The starting design is a 93-residue minibinder whose two helices lie along the helices of its target, the flagellar hook-basal body complex protein FliE from Planctomycetota.

Target: MIDGIGGLGALRGPATPGLAPKTAPVEGERSFKEILQDSIKDVDHLQKEADQVLEKYTKGEASQDQVMVAFKKAQIAFEAMMQIRNKLVDAFEEIQRMRI

Starting design: MSDDSKDDDEERELRKSAEDNKEEEFDLKWDDFIIDYIVDFIEDKVKKSGGRDKRIRRIIDEIEDFIKDDLKDVKREAKDVRDDDDEEKKEKQ

The two are predicted to dock like this:
């Protein structure tokens, strides 16, 4: 026995979003892209901070250990970002093979 | 001066780290462009499929999980060390 379950949830509205601007992400409280771009900015900030600490070191205003810590933080953050980039490249190639 | 070779090694390590940091800064700009292009490509495919393609959804979930676990930990550690350093410097302003 089957009870016709009326189609009760057009969970997604019709796909005519002529007025749905891209500035209104549906689930992206922070879009996927914004999260990644903020992370890139964080890495860039750490890299520039390390440059600034190195400059202070040459003036005798920072220790060598402070410089090396700053560069290590920047390097660790950069390497994590590279792993994410590699996964994105893999995703791009996989989707391309789907031909959609 | 008896530890001259040690000081030279540390200075070379600093210079190498500074050069690597500059190269990574340049590479980061390249990766920013690549990431922007790929993310726009993926988001466009999700929008065109209405989010119904499970293969694309799986790919996105895998990337999101990786970002949450690895990048969040890295950002938190980097922020913690930086904040401690600033506080130790007595909020010089």
């Amino acid at each position: 026995m089957i009870d016709g379950i009326g189609g009760l949830g057009a969970l997604r509205g019709p796909a005519t979003p002529g007025l749905a601007p891209k500035t209104a992400p549906v689930e992206g409280e922070r879009s996927f892209k914004e999260i990644l771009q903020d992370s890139i900015k964080d890495v860039d900030h750490l890299q520039k901070e390390a440059d600034q600490v190195l400059e202070k070191y040459t003036k005798g205003e920072a220790s060598q250990d402070q410089v090396m810590v700053a560069f290590k933080k920047a390097q660790i953050a950069f390497e994590a970002m590279m792993q994410i980039r590699n996964k994105l490249v893999d995703a791009f190639e996989e989707i391309q093979r789907m031909r959609i | 001066m008896s530890d001259d070779s040690k000081d030279d090694d540390e200075e070379r390590e600093l210079r190498k780290s500074a050069e690597d940091n500059k190269e990574e800064e340049f590479d980061l700009k390249w990766d920013d462009f690549i990431i922007d292009y790929i993310v726009d490509f993926i988001e466009d495919k999700v929008k065109k499929s209405g989010g119904r393609d499970k293969r694309i959804r799986r790919i996105i979930d895998e990337i999101e999980d990786f970002i949450k676990d690895d990048l969040k930990d890295v950002k938190r550690e980097a922020k913690d060390v930086r904040d401690d350093d600033d506080e130790e410097k007595k909020e010089k302003q």

The binder's first helix runs from target M68 and F71, past F78, to F92 and I95. The second returns alongside target L88, I84 and A77. All structures and binding effects here are computed estimates that only experiments could confirm. Every substitution is in the binder, and each step builds on the best design so far.

## Step 1

Would N21Y, R82E and D84I together make binding weaker or stronger?

Result: Probably neither; the prediction is roughly equal. Y21 keeps the asparagine's hydrogen bonds to target Q47 and D51 and also reaches A50 and A74. Position 82 trades a salt bridge with target E49 for one with K73, while 84 stays off the interface.

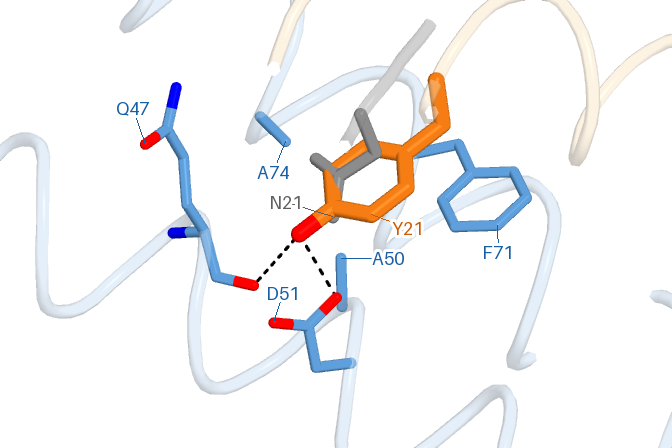
N21Y near target Q47, D51 and F71, with the old side chain gray, the new one orange and target residues blue. Here and below, any dashes link polar atoms that lie close in one sampled model; some don't hold up in repeat predictions, and the text doesn't count them.

## Step 2

Hypothetically, would L14A and I67A make this binder worse or better?

Result: Worse, by prediction. L14 rests against target Y57, V67 and M68, and I67 against F32, L36 and I84. The short alanines give up most of this hydrophobic contact, a likely cost, and the binder shifts.

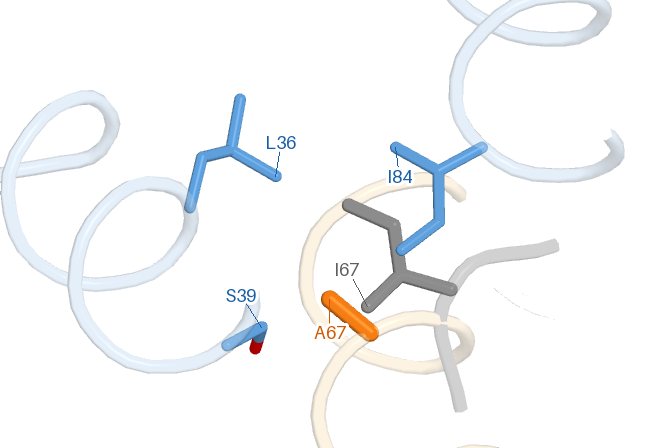
I67A near target L36, S39 and I84, with the old binder overlaid on the new pose.

## Step 3

Weaker or stronger: the binder with K45I, I59F and D70T?

Result: Weaker, as modelled. F59 adds target M98 and T70 meets A80, but I45 loses the lysine's hydrogen bond to the target's I100 backbone. The binder also moves, pulling L14 off target Y57 and V67, which may outweigh the gains.

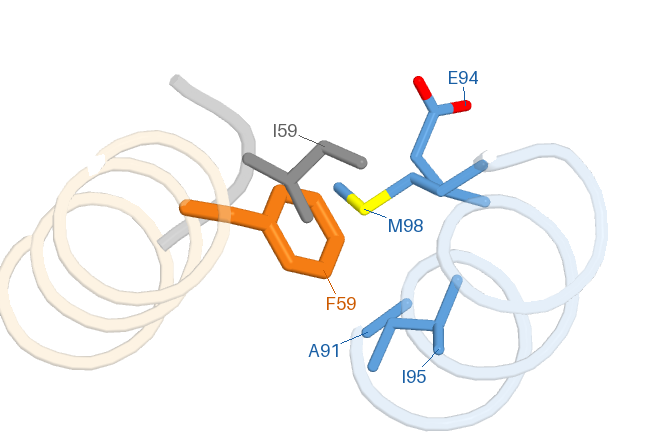
I59F beside target A91, E94, I95 and M98.

## Step 4

Would you expect L28F, K45R and F66A to help this binder engage the target?

Result: No, they should hinder it. In a shifted pose, F28 exchanges the leucine's site among target I40, V43, D44 and F78 for Q47 and M81. R45 lacks the hydrogen bond to target I100, and A66 no longer reaches Q83 or I84. Any of these could contribute.

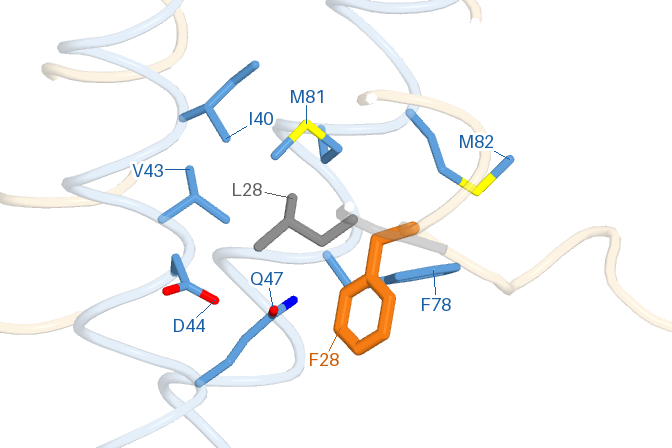
L28F among target I40, V43, Q47, F78 and M81.

## Step 5

Is this binder improved by D7Y and S17M?

Result: It appears so, with a large predicted gain. Serine 17 touches only target F71, whereas the longer, greasier methionine spans M68, F71 and K72. Position 7 makes no lasting contact either way, so M17 is the more visible explanation, though neither is tested alone. Both substitutions carry forward.

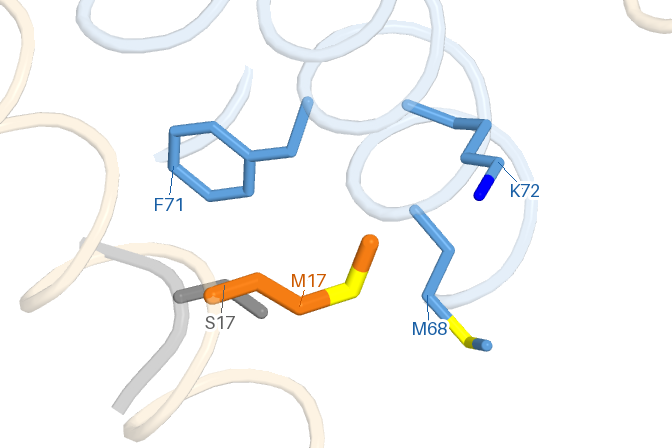
S17M against target M68, F71 and K72.

## Step 6

Is there any binding benefit from L28F and E77R?

Result: None; the pair is a large predicted liability. R77 adds a salt bridge with target E79. F28 keeps target I40 and V43 and meets M81, but loses D44 and F78. A rigid ring may fit here less well than leucine.

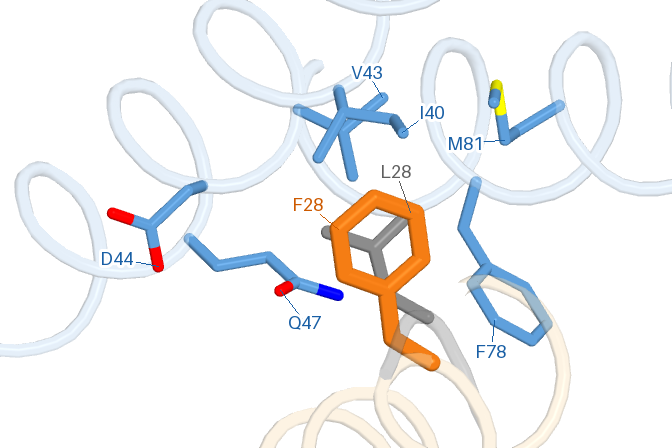
L28F near target I40, V43, F78 and M81.

## Step 7

Would the variant with E24D and E25K bind more weakly or more strongly than the best design so far?

Result: More weakly, the prediction says. K25 turns a like-charge encounter with target D51 into a salt bridge, which looks favorable. D24 still touches target F78, but the backbone hydrogen bond from this position to Q47 disappears, a possible cost.

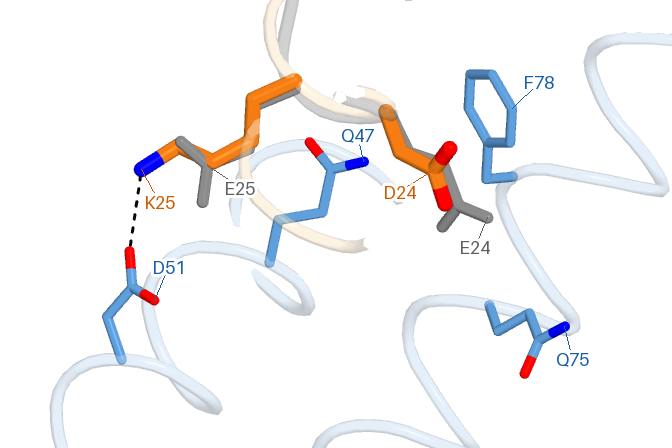
E24D and E25K near target Q47, D51 and F78.

## Step 8

Would A18L, I63V and R82E make the binder worse or better?

Result: Much worse, as computed. E82 pairs with target K73, but L18 leaves F71 for L54, and V63 loses L88 and A91. The binder repositions and M17 comes off target M68, so the damage may extend beyond the substituted sites.

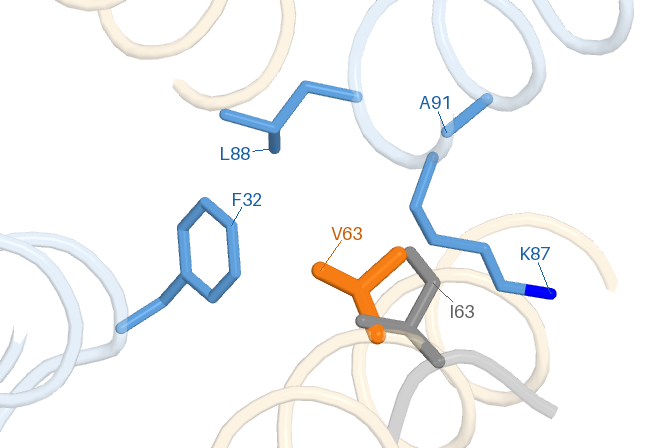
I63V near target F32, K87, L88 and A91.

## Step 9

Weaker or stronger with E10K, D53E and E62R?

Result: Weaker, in the model. Position 10 still touches target Q64, E53 settles against I100, and position 62 loses only a glancing contact with K87. These small changes do not explain the decline.

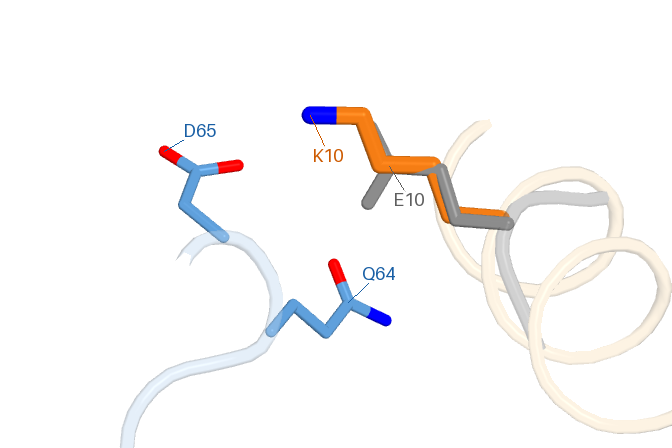
E10K beside target Q64 and D65.

## Step 10

Would you expect L28P, E62R and E64A to help?

Result: No, they should hinder binding severely. Proline gives up the leucine's packing, merely grazing target D44 and Q47, and tends to disrupt helices. That plausibly explains the altered pose, despite a new salt bridge from R62 to target E94. Position 64 has no stable contact before or after.

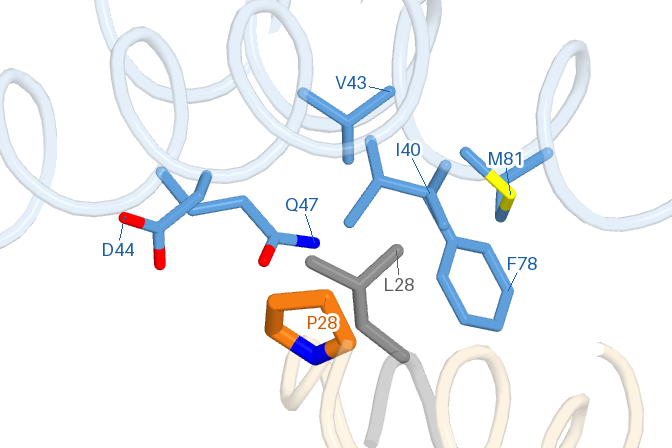
L28P near target I40, V43, D44, Q47 and F78.

## Step 11

Do D27M, D31A and I63V improve this binder?

Result: It appears so; predicted binding is stronger. M27 offers target F78 a nonpolar partner in place of aspartate. A31 gives up a salt bridge with target R85 and touches M82, while V63 keeps L88 and trades F32 and A91 for K87. Removing charges beside a hydrophobic patch may help, but the credit is shared. All three carry forward.

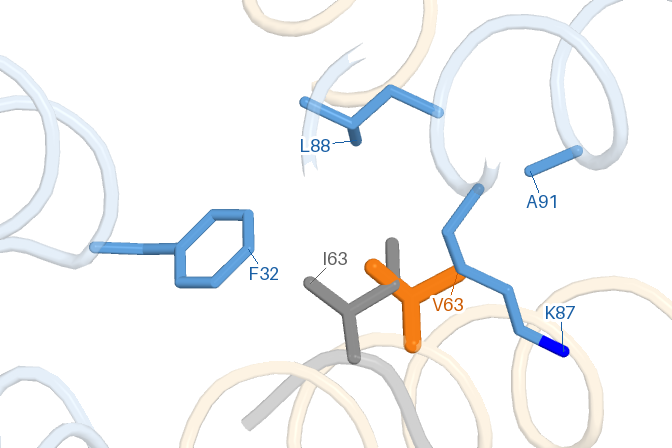
I63V among target F32, K87, L88 and A91.

## Step 12

Any binding benefit from N21Y, L28F and E77R?

Result: None; they are a predicted liability. Y21 reaches target A50 and A74, R77 pairs with E79, and F28 gains Q47 and A77 while losing I40. Binder K22, E25 and D32 lose their partners, suggesting that the rings disturb their neighbors.

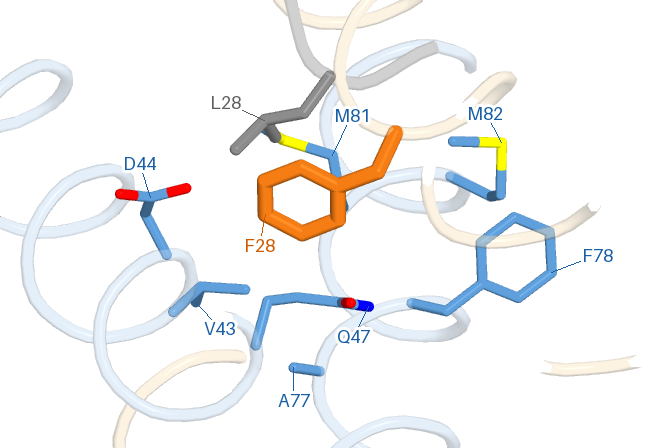
L28F among target V43, Q47, A77, F78 and M81.

## Step 13

Would M17G, M27W and R82E weaken or strengthen binding?

Result: Probably neither; the modelled binding is similar. G17 loses target M68 and only brushes F71, but binder L14 picks up M68. W27 stays on target F78, and E82 replaces repulsion with attraction at K73. Either gains offset losses, or M17 matters less than step 5 suggests.

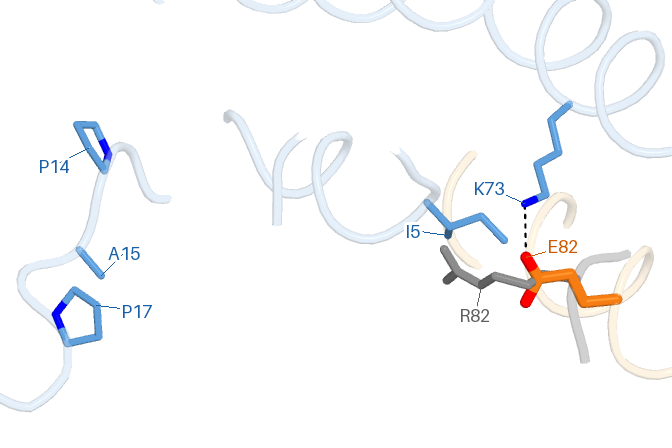
R82E near target K73.

## Step 14

Hypothetically, would N21Y and L28F make the binder worse or better?

Result: Far worse, by prediction. Y21 again reaches target A50 and A74, F28 loses I40 and D44, and binder K22 loses its salt bridge with target D51. Step 12 differs only by E77R, so that arginine appears to soften the loss in this setting.

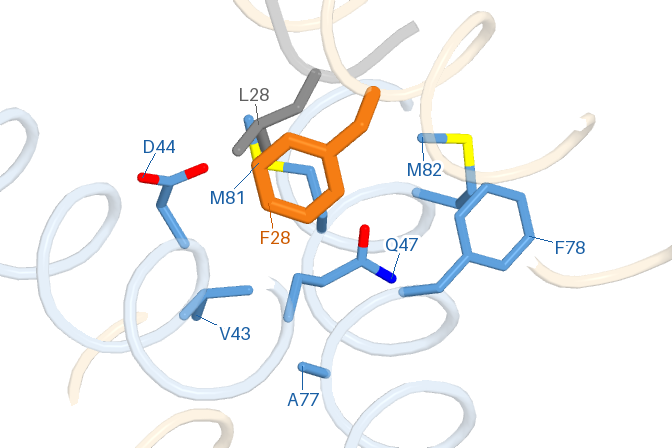
L28F near target V43, D44, Q47, F78 and M81.

## Step 15

Weaker or stronger: the binder with N21Y and D70A?

Result: Weaker, as computed. A70 loses the aspartate's contact with target A80. Y21 retains its hydrogen bonds, but binder K22 and E25 again part from target D51 and Q47. The tyrosine's extra contacts have yet to bring a predicted gain.

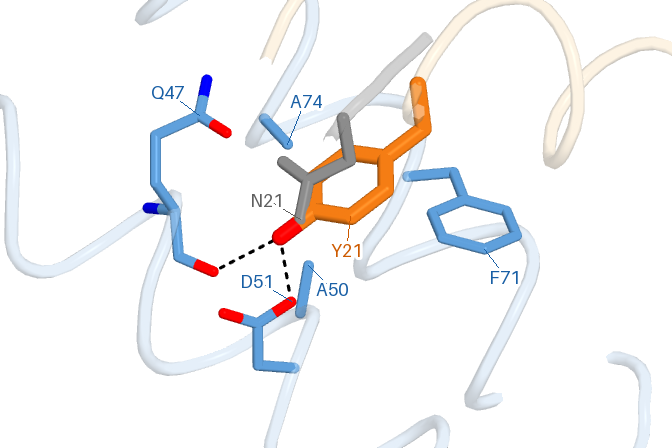
N21Y among target Q47, A50, D51, F71 and A74.

## Step 16

Would you expect A18M and E24Q to help engagement?

Result: No, predicted engagement seems unaffected. M18 reaches target L54 while keeping F71, unlike the leucine in step 8. Q24 touches target F78 as glutamate does, so charge looks dispensable there.

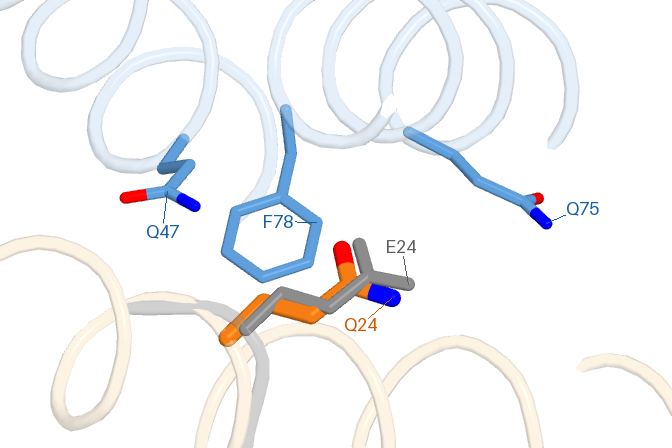
E24Q near target Q47, Q75 and F78, with the old binder overlaid on the new pose.

## Step 17

Is this binder improved by E11K, K22R and I34A?

Result: It appears not; the prediction hardly changes. Position 11 stays clear of the target, R22 drops the salt bridge with target D51, and A34 only skims R85. Neither contact seems essential.

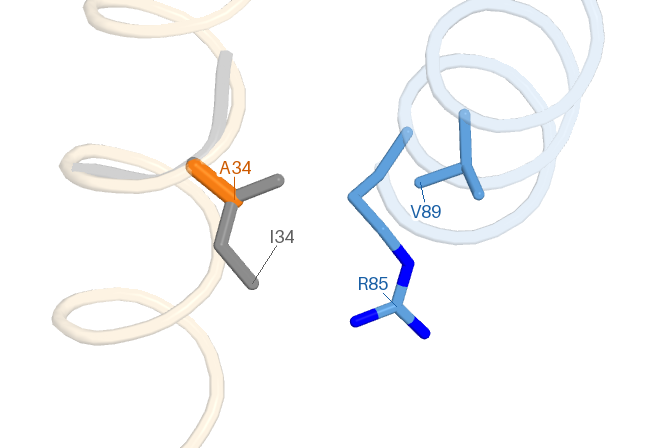
I34A near target R85 and V89.

## Step 18

Any binding benefit from E25K, F41Y and K68L?

Result: No predicted benefit, and no harm. K25 pairs with target D51 as binder K22 lets go, so one salt bridge replaces another. Y41 keeps an aromatic ring on target F92 and I95 but loses Q96. Position 68 remains outside the interface.

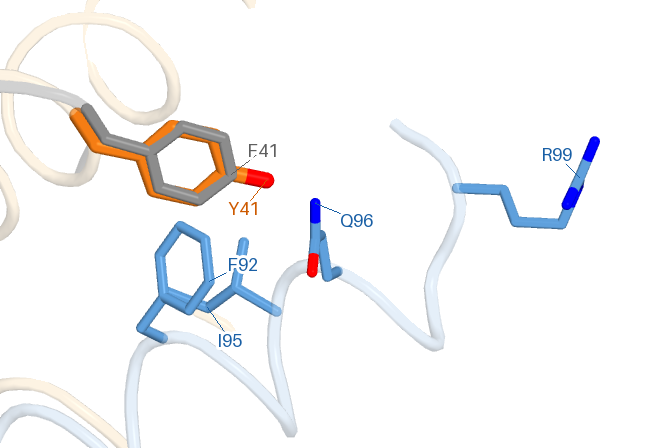
F41Y beside target F92, I95 and Q96.

## Step 19

Would the variant with I35H, V74E and E77L bind more weakly or more strongly?

Result: Probably neither; it is predicted to be about equal. H35 keeps the isoleucine's contacts with target L36, M81, R85 and L88. E74 retains target A77 and A80 and adds I76, which L77 also still touches. Preserved packing may explain why changes in polarity are tolerated.

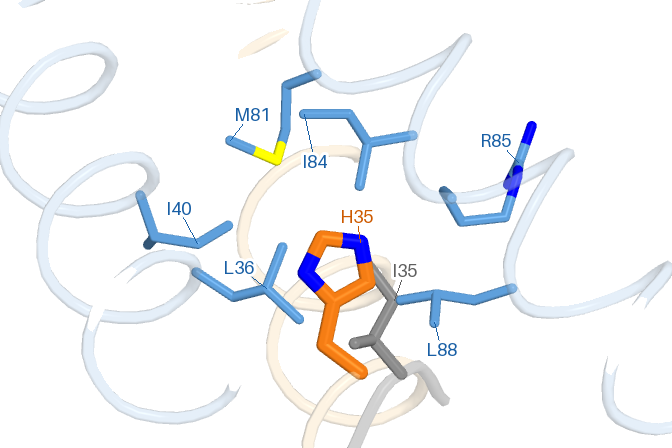
I35H among target L36, M81, R85 and L88.

## What the target wants

The best design overall comes from step 11. It carries D7Y, S17M, D27M, D31A and I63V, and is predicted to bind far better than the start, with a confidently modelled interface.

Final design: MSDDSKYDDEERELRKMAEDNKEEEFMLKWADFIIDYIVDFIEDKVKKSGGRDKRIRRIIDEVEDFIKDDLKDVKREAKDVRDDDDEEKKEKQ

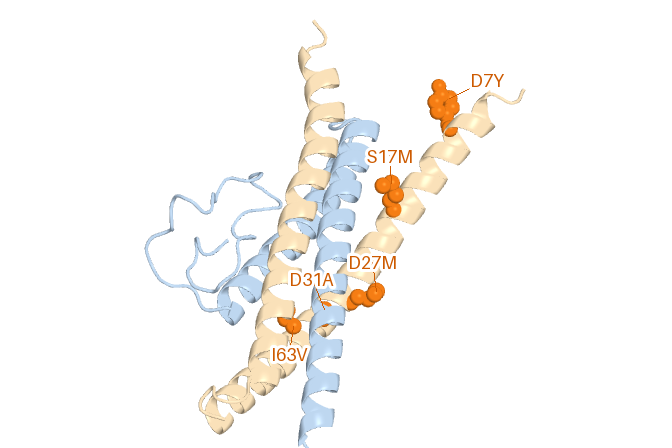
The final complex, with the target pale blue, the binder pale orange and side chains that differ from the start as orange spheres.

The predictions favor a long strip of nonpolar contact. On the binder's first helix, that means L14 against target Y57 and V67, leucine at 28 among target I40, V43, F78 and M81, and I38 and an aromatic residue at 41 by target F92. On the second, F66 and I67 cover target I84.

Methionine at 17 near target F71, methionine at 27 on F78 and alanine at 31 by M82 accompany the gains, though none is shown to be necessary. At 21, asparagine suffices for hydrogen bonds to target Q47 and D51.

The predictions disfavor phenylalanine or proline at 28, since every variant carrying either declines, and trimming 14 and 67 together to alanine. Added salt bridges bring no dependable gain, and substitutions that shift the binder's pose consistently fare worse.